A patch of protein surface that mixes exposed tryptophans with charged side chains is an awkward thing to bind. The rings favor nonpolar company, while the charges and the polar backbone need partners to replace any water they lose. Here such a patch belongs to a thioredoxin family protein from a Gemmatimonadota bacterium, and the binder is a nanobody. Every structure and outcome below is a computer prediction, with nothing measured.

Target: MKSCSVELVYFSGCPNAGLARDNIRAALLEVGRDDRWVEWDQEEAATPARYKPFSSPTVLVNGQDVQDVMGSPGTGMGRSCRAGDTPSVHQIVKAIRGNG

Starting nanobody: QVQLQESGGGLVQAGGSLTLSCAVSGLTSSNNPTGWFRQAPGKEREFVAAIISPNGITYYTDSVKGRFTISRDNAKNTVFLQMNSLKPEDTAVYYCAAEALGGVIMVGRESYYKYWGQGTQVTVSS

In silico complex, binder last:
């Protein structure tokens, strides 16, 4: 199985980051991967600039937002924290399996 | 028990290159997330680079991307930082840091790393 990176981008005041973590863990279990991923807190100075414009929470697989593949409208909201924007287990599994 | 030993620091002219080494001992796996941080005089310590998997997944702070390369030799339990095109603003004490396996990886966060070396000085003269 090809290695792939999984990254969670969030800001610390966003209550939906916990659900995203649960969903990442469930997705990694389903595909048979270890349960490690990288997190970027958008409010930390050490976080590279490329992560700052994402909505919270955003899950990236190999650097690509798993929700960009789901046909959402092209109306990016900029930084936001909405429960309905939390990536699902299915979206994460699909992205890990390389299906674009 | 866990020990990180940096080496390779020194004085170098601007535009030059240096390779830092971090020998890691006392950890149960050679794949522990390992990173480099640096602290210039009068400044807070800042993230430089990290390597987080055996497949060479790496991260860099923006100011060093394209100039610095982090790598790992798992057989020697050693992490390297190749620094090219050095600038006077790269002058700092460079620290190697590592975490035990498990859990979420917070690449640029100092509190994520449990183990720290003593630091090695890099001085870049103009």
């Amino acid at each position: 199985m090809k290695s792939c990176s999984v990254e969670l981008v969030y800001f610390s005041g966003c209550p939906n980051a916990g659900l995203a973590r649960d969903n990442i863990r469930a997705a990694l279990l389903e595909v048979g991967r270890d349960d490690r991923w990288v997190e970027w807190d958008q409010e930390e100075a050490a976080t590279p600039a490329r992560y700052k414009p994402f909505s919270s929470p955003t899950v990236l697989v190999n650097g690509q937002d798993v929700q960009d593949v789901m046909g959402s409208p092209g109306t990016g909201m900029g930084r936001s924290c909405r429960a309905g924007d939390t990536p699902s287990v299915h979206q994460i599994v699909k992205a890990i399996r390389g299906n674009g | 028990q866990v020990q990180l030993q940096e080496s390779g620091g020194g004085l170098v002219q601007a535009g030059g290159s240096l390779t830092l080494s971090c020998a890691v001992s006392g950890l149960t796996s050679s794949n522990n997330p390992t990173g480099w941080f640096r602290q210039a005089p009068g400044k807070e310590r800042e993230f430089v680079a990290a390597i987080i998997s055996p497949n060479g997944i790496t991260y860099y702070t923006d100011s060093v991307k394209g100039r610095f390369t982090i790598s790992r030799d798992n057989a020697k339990n050693t992490v390297f930082l190749q620094m090219n095109s050095l600038k006077p603003e790269d002058t700092a004490v460079y620290y190697c840091a590592a975490e035990a396996l498990g859990g979420v990886i917070m690449v640029g966060r100092e509190s994520y790393y449990k183990y720290w070396g003593q630091g090695t000085q890099v001085t870049v003269s103009s």

Residues are numbered sequentially along each chain, without an antibody numbering scheme. At the outset, the binder's CDR3 loop runs along the target from Arg36 to Trp40, with CDR2 alongside. Each candidate alters the incumbent, the best design so far, and is compared with it.

## Candidate 1: position 57

Changing isoleucine 57 to glutamine in CDR2 is predicted to be affinity-neutral. Either side chain rests on the target's Ser5, so this small polar neighbor seems to accept both greasy and polar partners. New contacts elsewhere, including a salt bridge from binder Glu99 to target Arg36, bring no net benefit, and isoleucine stays.

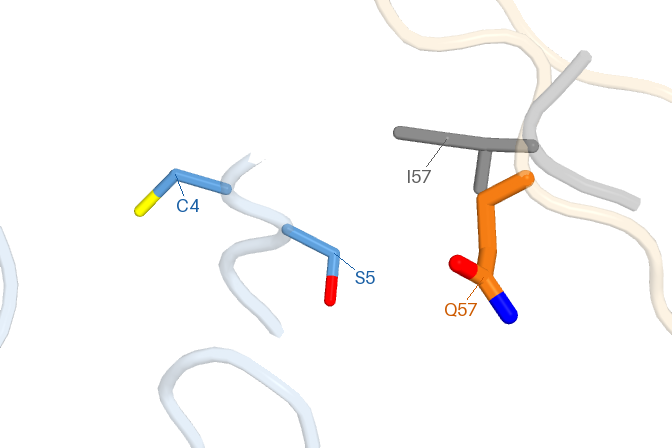
Isoleucine 57 to glutamine beside Cys4 and Ser5, with the old side chain gray, the new one orange and target residues blue. In every panel, a dashed line is a polar contact in that particular model; the text counts only contacts that most of the models share.

## Candidate 2: positions 105 and 106

With isoleucine 105 to valine and methionine 106 to valine, the modelled hold on the target is looser. In the incumbent, Ile105 packs against target Arg36 and Val38 and forms backbone hydrogen bonds with Trp37 and Glu39, whereas Met106 only grazes Glu39. The candidate has no reliable pose, and either change could be responsible.

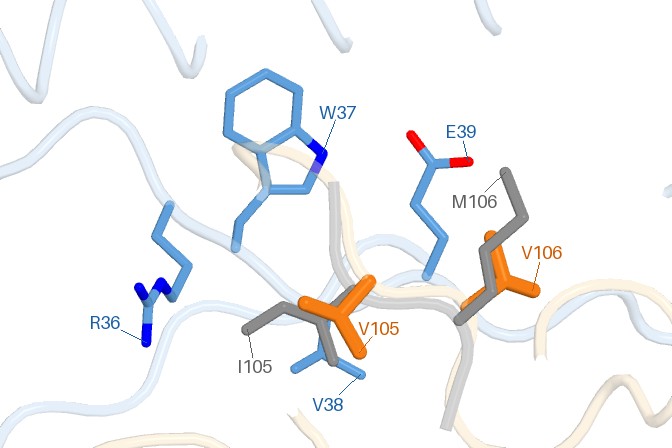
Isoleucine 105 and methionine 106 to valine, near target residues Arg36 through Glu39.

## Candidate 3: positions 59 and 105

The computed binding call for tyrosine 59 to aspartate with isoleucine 105 to valine is a loss. The binder's Tyr59 lies against target Glu7, Val38 and Trp40. Aspartate removes the ring and could repel Glu7, while valine shortens another packing side chain. With no dependable pose, these remain guesses.

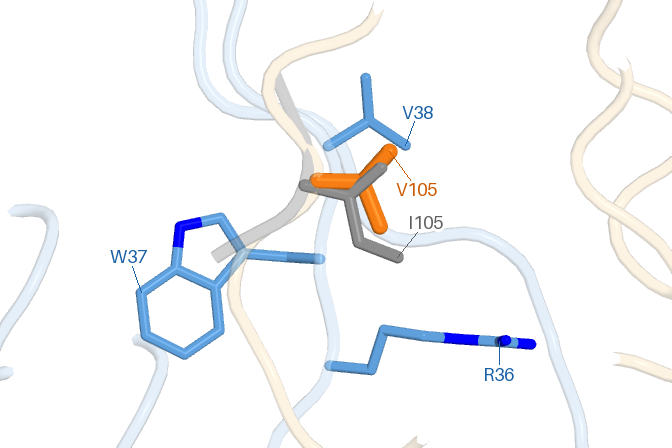
Isoleucine 105 to valine, with the target's Arg36, Trp37 and Val38.

## Candidate 4: position 59

With tyrosine 59 to histidine alone, the binder's predicted hold is weaker. Again the complex cannot be placed with confidence. Histidine is aromatic but smaller and more polar, which suggests that the target's Val38 and Trp40 prefer tyrosine's broader face.

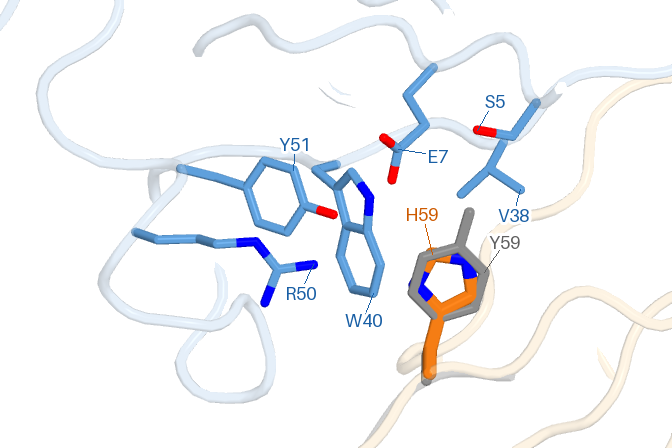
Tyrosine 59 to histidine among target residues including Glu7, Val38 and Trp40.

## Candidate 5: positions 104 and 108

If the binder takes on valine 104 to alanine and glycine 108 to serine, its engagement is expected to improve. Alanine still touches target Trp37 and Glu39, and serine, like glycine, only brushes the surface. Elsewhere, binder Ile105 gains packing on Trp37, and Asn31 and Asn55 gain hydrogen bonds to target Arg36 and Cys4. The loop may sit better, though neither change can be credited separately here. Both enter the incumbent.

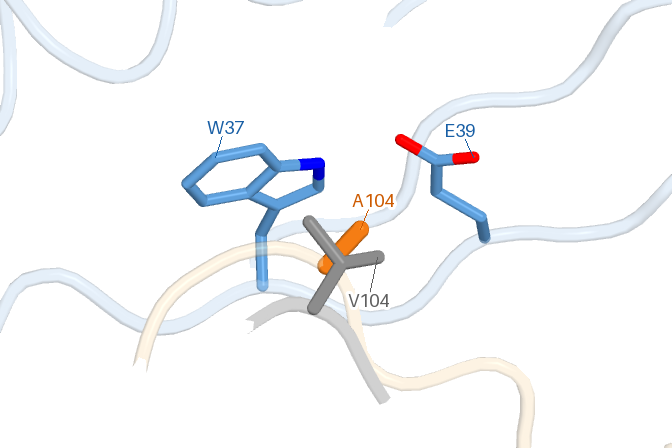
Valine 104 to alanine against the target's Trp37 and Glu39.

## Candidate 6: position 100

Alanine 100 to threonine is predicted to enhance affinity. Alanine barely reaches the target's Arg36, and threonine makes no consistent contact at all, so the contacts do not explain the gain. An effect on CDR3 shape is possible. Thr100 is carried forward.

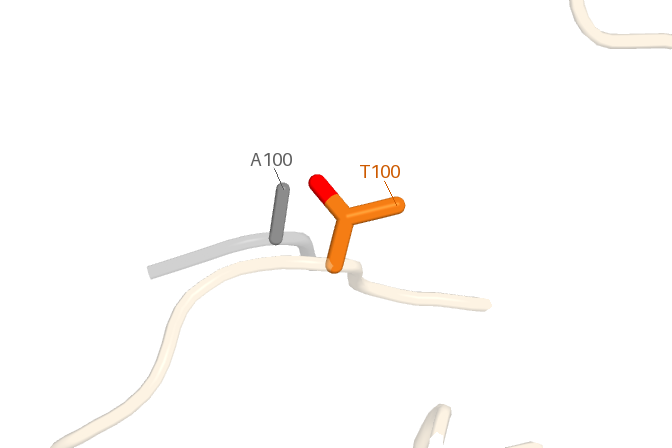
Alanine 100 to threonine, with no target residue near enough to draw.

## Candidate 7: position 104

Against the incumbent, alanine 104 to isoleucine gives a looser modelled hold. Isoleucine meets the same target residues, Trp37 and Glu39, but binder Gly103 loses its backbone hydrogen bond to Trp37 and Ile105 comes away from Arg36. The extra bulk may nudge the loop out of place.

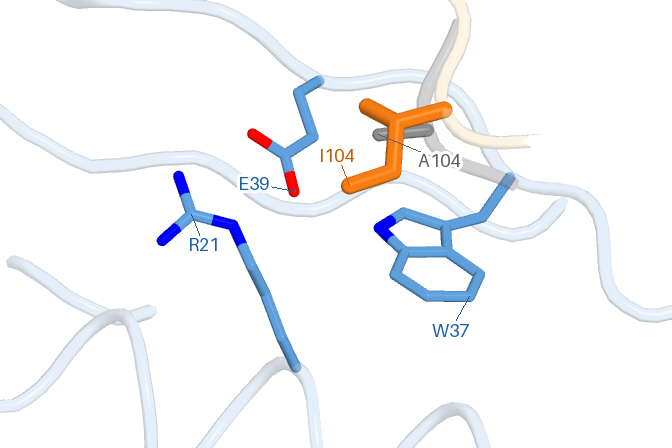
Alanine 104 to isoleucine near the target's Arg21, Trp37 and Glu39.

## Candidate 8: positions 31 and 55

For asparagine 31 to arginine with asparagine 55 to leucine, the prediction is a loss of binding. In CDR1, arginine keeps the backbone hydrogen bond to target Arg36 and adds a salt bridge to Asp34. In CDR2, leucine only skims the target's Ser3, where asparagine packed. An exposed salt bridge often earns little, though the two changes cannot be disentangled.

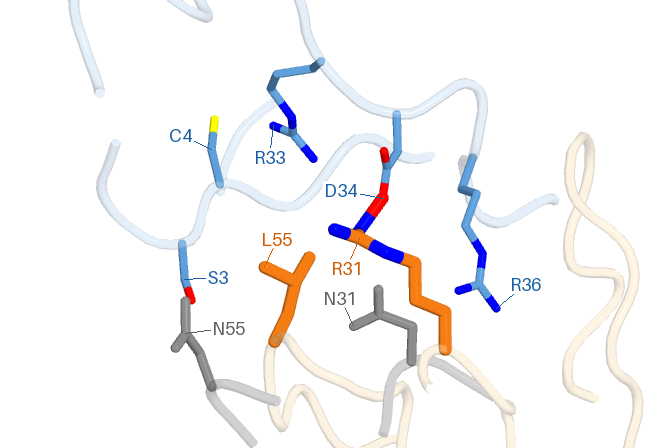
Asparagine 31 to arginine and asparagine 55 to leucine, with target residues including Ser3, Asp34 and Arg36.

## Candidate 9: positions 59 and 107

With tyrosine 59 to aspartate and valine 107 to arginine, the computed hold is much weaker. The original side chains both cover the target's Val38 and Trp40. Putting charges on that nonpolar patch is probably costly, but no trustworthy pose emerges to show it.

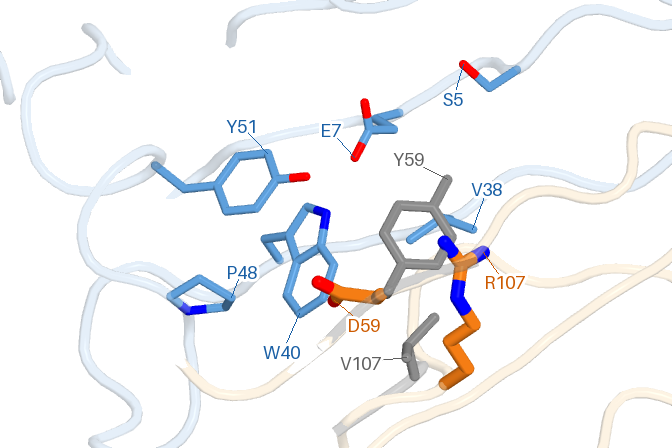
Tyrosine 59 to aspartate and valine 107 to arginine, laid onto the earlier design's pose near target Glu7, Val38 and Trp40.

## Candidate 10: position 103

Should the binder take on glycine 103 to alanine, engagement is expected to suffer. The incumbent's glycine makes backbone hydrogen bonds with target Asp35 and Trp37. Alanine adds packing on Trp37 but loses the Asp35 bond, perhaps because the backbone needs glycine's flexibility to reach both.

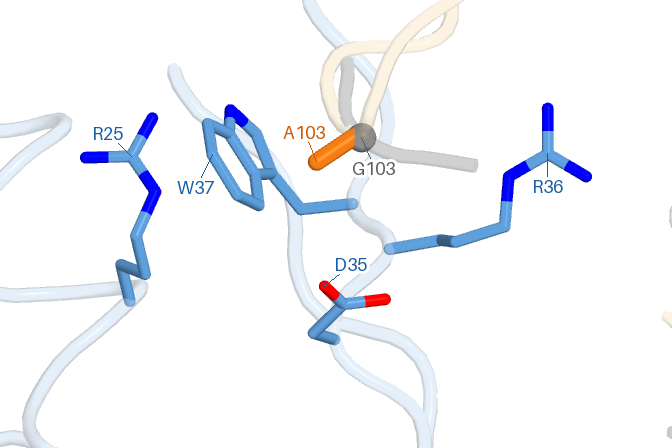
Glycine 103 to alanine near the target's Asp35, Arg36 and Trp37.

## Candidate 11: position 104

Alanine 104 to tryptophan is predicted to reduce affinity sharply. The ring extends to the target's Arg21 while still touching Trp37 and Glu39. However, binder Gly103 and Ile105 both lose interactions with Trp37, and Ser108 leaves target Ala46. One large side chain appears to displace its neighbors.

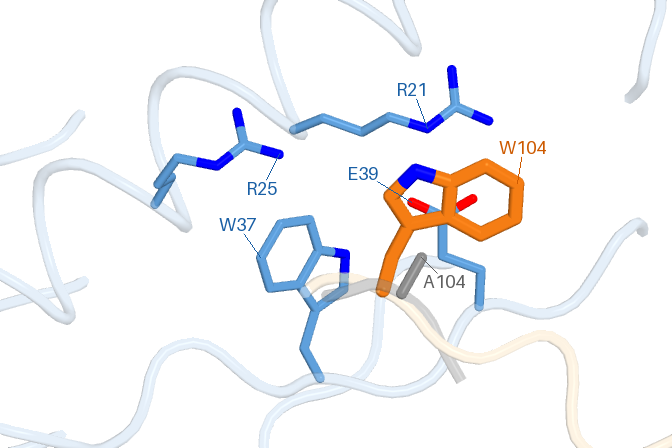
Alanine 104 to tryptophan with the target's Arg21, Arg25, Trp37 and Glu39.

## Candidate 12: position 31

With asparagine 31 to aspartate, the modelled hold is neither firmer nor looser. The backbone hydrogen bond to target Arg36 persists, and the new charge forms no salt bridge, which may be why it matters so little. Asparagine stays.

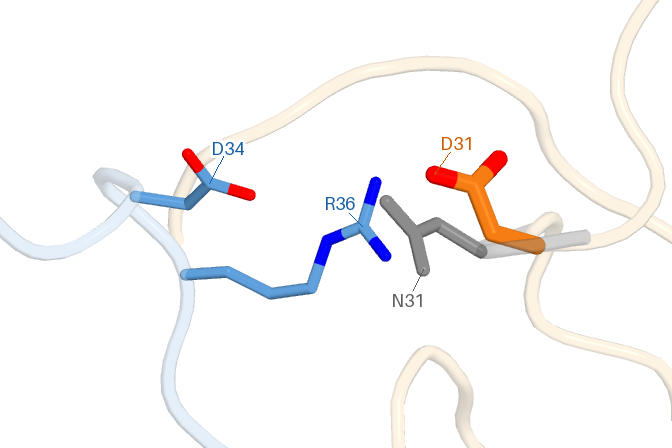
Asparagine 31 to aspartate near the target's Asp34 and Arg36.

## Candidate 13: position 104

The computed call for alanine 104 to valine is a large loss. Valine packs on target Trp37 and Glu39 just as alanine does, so the contacts do not explain the drop. Still, this reversal isolates alanine's value in the present design. Every larger residue tried here fares worse, though not in order of size.

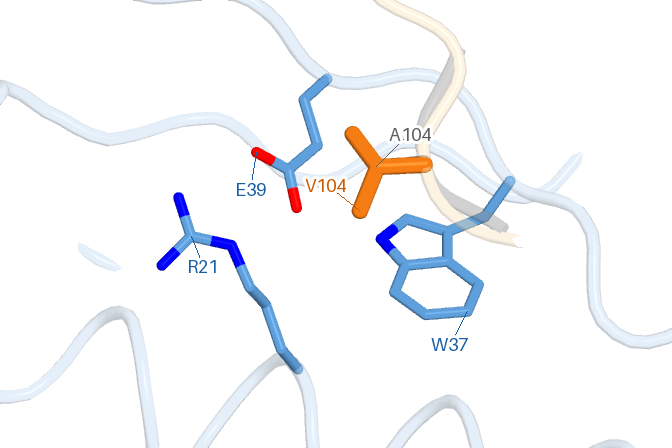
Alanine 104 to valine near the target's Arg21, Trp37 and Glu39.

## Candidate 14: position 103

With glycine 103 to threonine, the predicted hold is weaker. Threonine packs on target Asp35 and Trp37 but, like alanine, gives up the backbone bond to Asp35, and binder Ile105 slips off Trp37. Side-chain contact again seems a poor trade for backbone pairing.

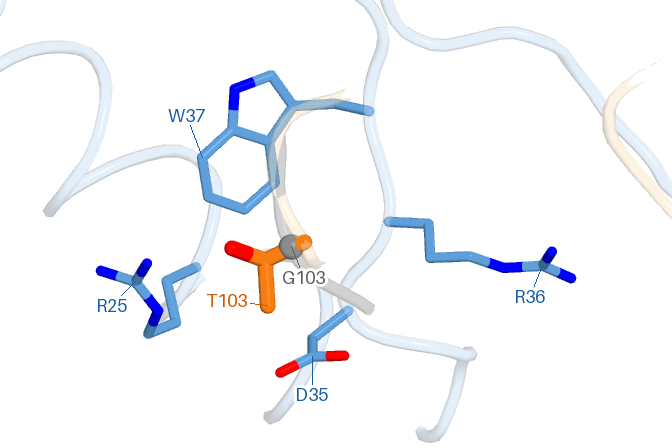
Glycine 103 to threonine beside the target's Asp35, Arg36 and Trp37.

## Candidate 15: position 52

If the binder takes on isoleucine 52 to valine, its engagement is expected to be preserved. Isoleucine only grazes target Arg36 and Val38, so trimming it probably sacrifices little. A new backbone hydrogen bond between binder Thr100 and Arg36 brings no clear gain, and the incumbent stands.

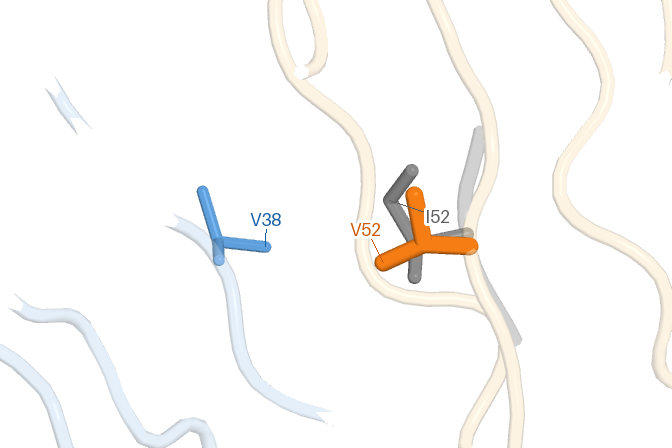
Isoleucine 52 to valine near the target's Val38.

## Candidate 16: positions 59 and 103

Combining tyrosine 59 to asparagine with glycine 103 to aspartate is predicted to lower affinity greatly. No convincing pose results. The pair removes both the ring on target Val38 and Trp40 and the glycine that pairs with Asp35, and either loss could contribute.

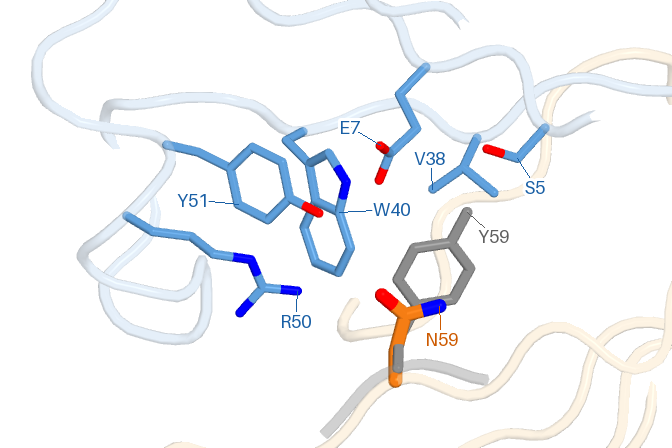
Tyrosine 59 to asparagine among target residues including Glu7, Val38 and Trp40.

## Candidate 17: position 107

Relative to the incumbent, valine 107 to proline gives a firmer modelled hold. Proline keeps the nonpolar packing on target Val38 and Trp40, and its ring may stiffen the loop in a suitable shape. Binder Tyr59 gains a hydrogen bond to target Glu7, while Asp62 loses its packing on Pro48. Proline is kept.

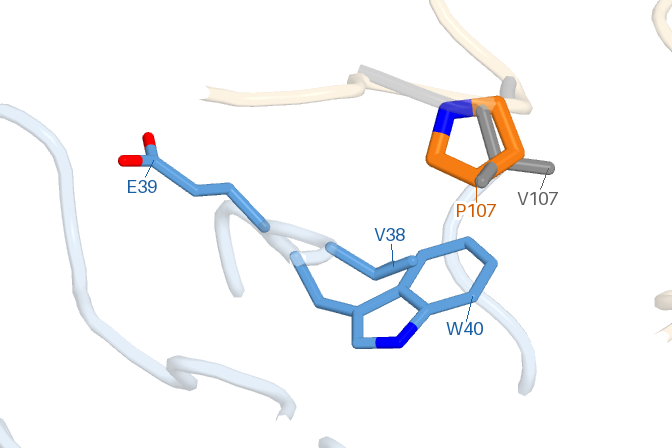
Valine 107 to proline with the target's Val38, Glu39 and Trp40.

## What this target wants

The best design carries Thr100, Ala104, Pro107 and Ser108. Its modelled interface is confident, and it is predicted to bind far better than the starting nanobody.

Final nanobody: QVQLQESGGGLVQAGGSLTLSCAVSGLTSSNNPTGWFRQAPGKEREFVAAIISPNGITYYTDSVKGRFTISRDNAKNTVFLQMNSLKPEDTAVYYCAAETLGGAIMPSRESYYKYWGQGTQVTVSS

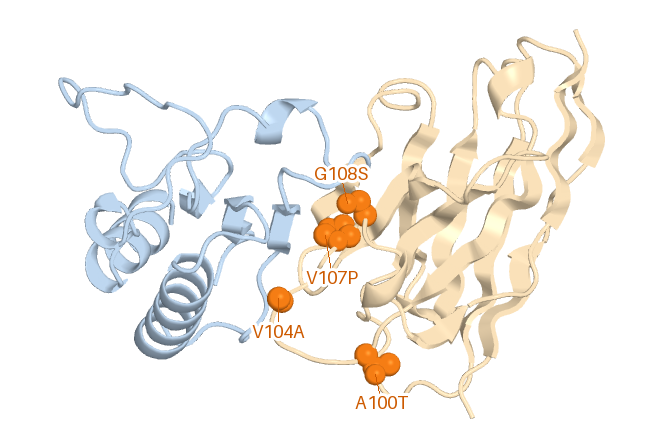
The final complex, with the target pale blue, the binder pale orange and side chains that differ from the start as orange spheres.

The predictions favor a CDR3 that pairs its backbone with the target's Asp35, Trp37 and Glu39. On the binder, that means glycine at 103, a small alanine at 104, and Ile105 bonding through its backbone while packing on target Arg36 and Val38. The patch formed by Val38 and Trp40 suits nonpolar rings, supplied by the binder's Tyr59 and Pro107. Binder Arg109, never varied, forms salt bridges with target Asp41 and Glu44. Threonine at 100 is favored for reasons the contacts leave open, while binder positions 31, 52 and 57 each tolerate the single change tried alone.

The predictions argue against any side chain at 103, added bulk at 104, and smaller polar or charged replacements for Tyr59. Charge at 107 and shortening Ile105 also look risky, although both appear only alongside other changes. Above all, they discourage extra side-chain contact that costs a backbone hydrogen bond.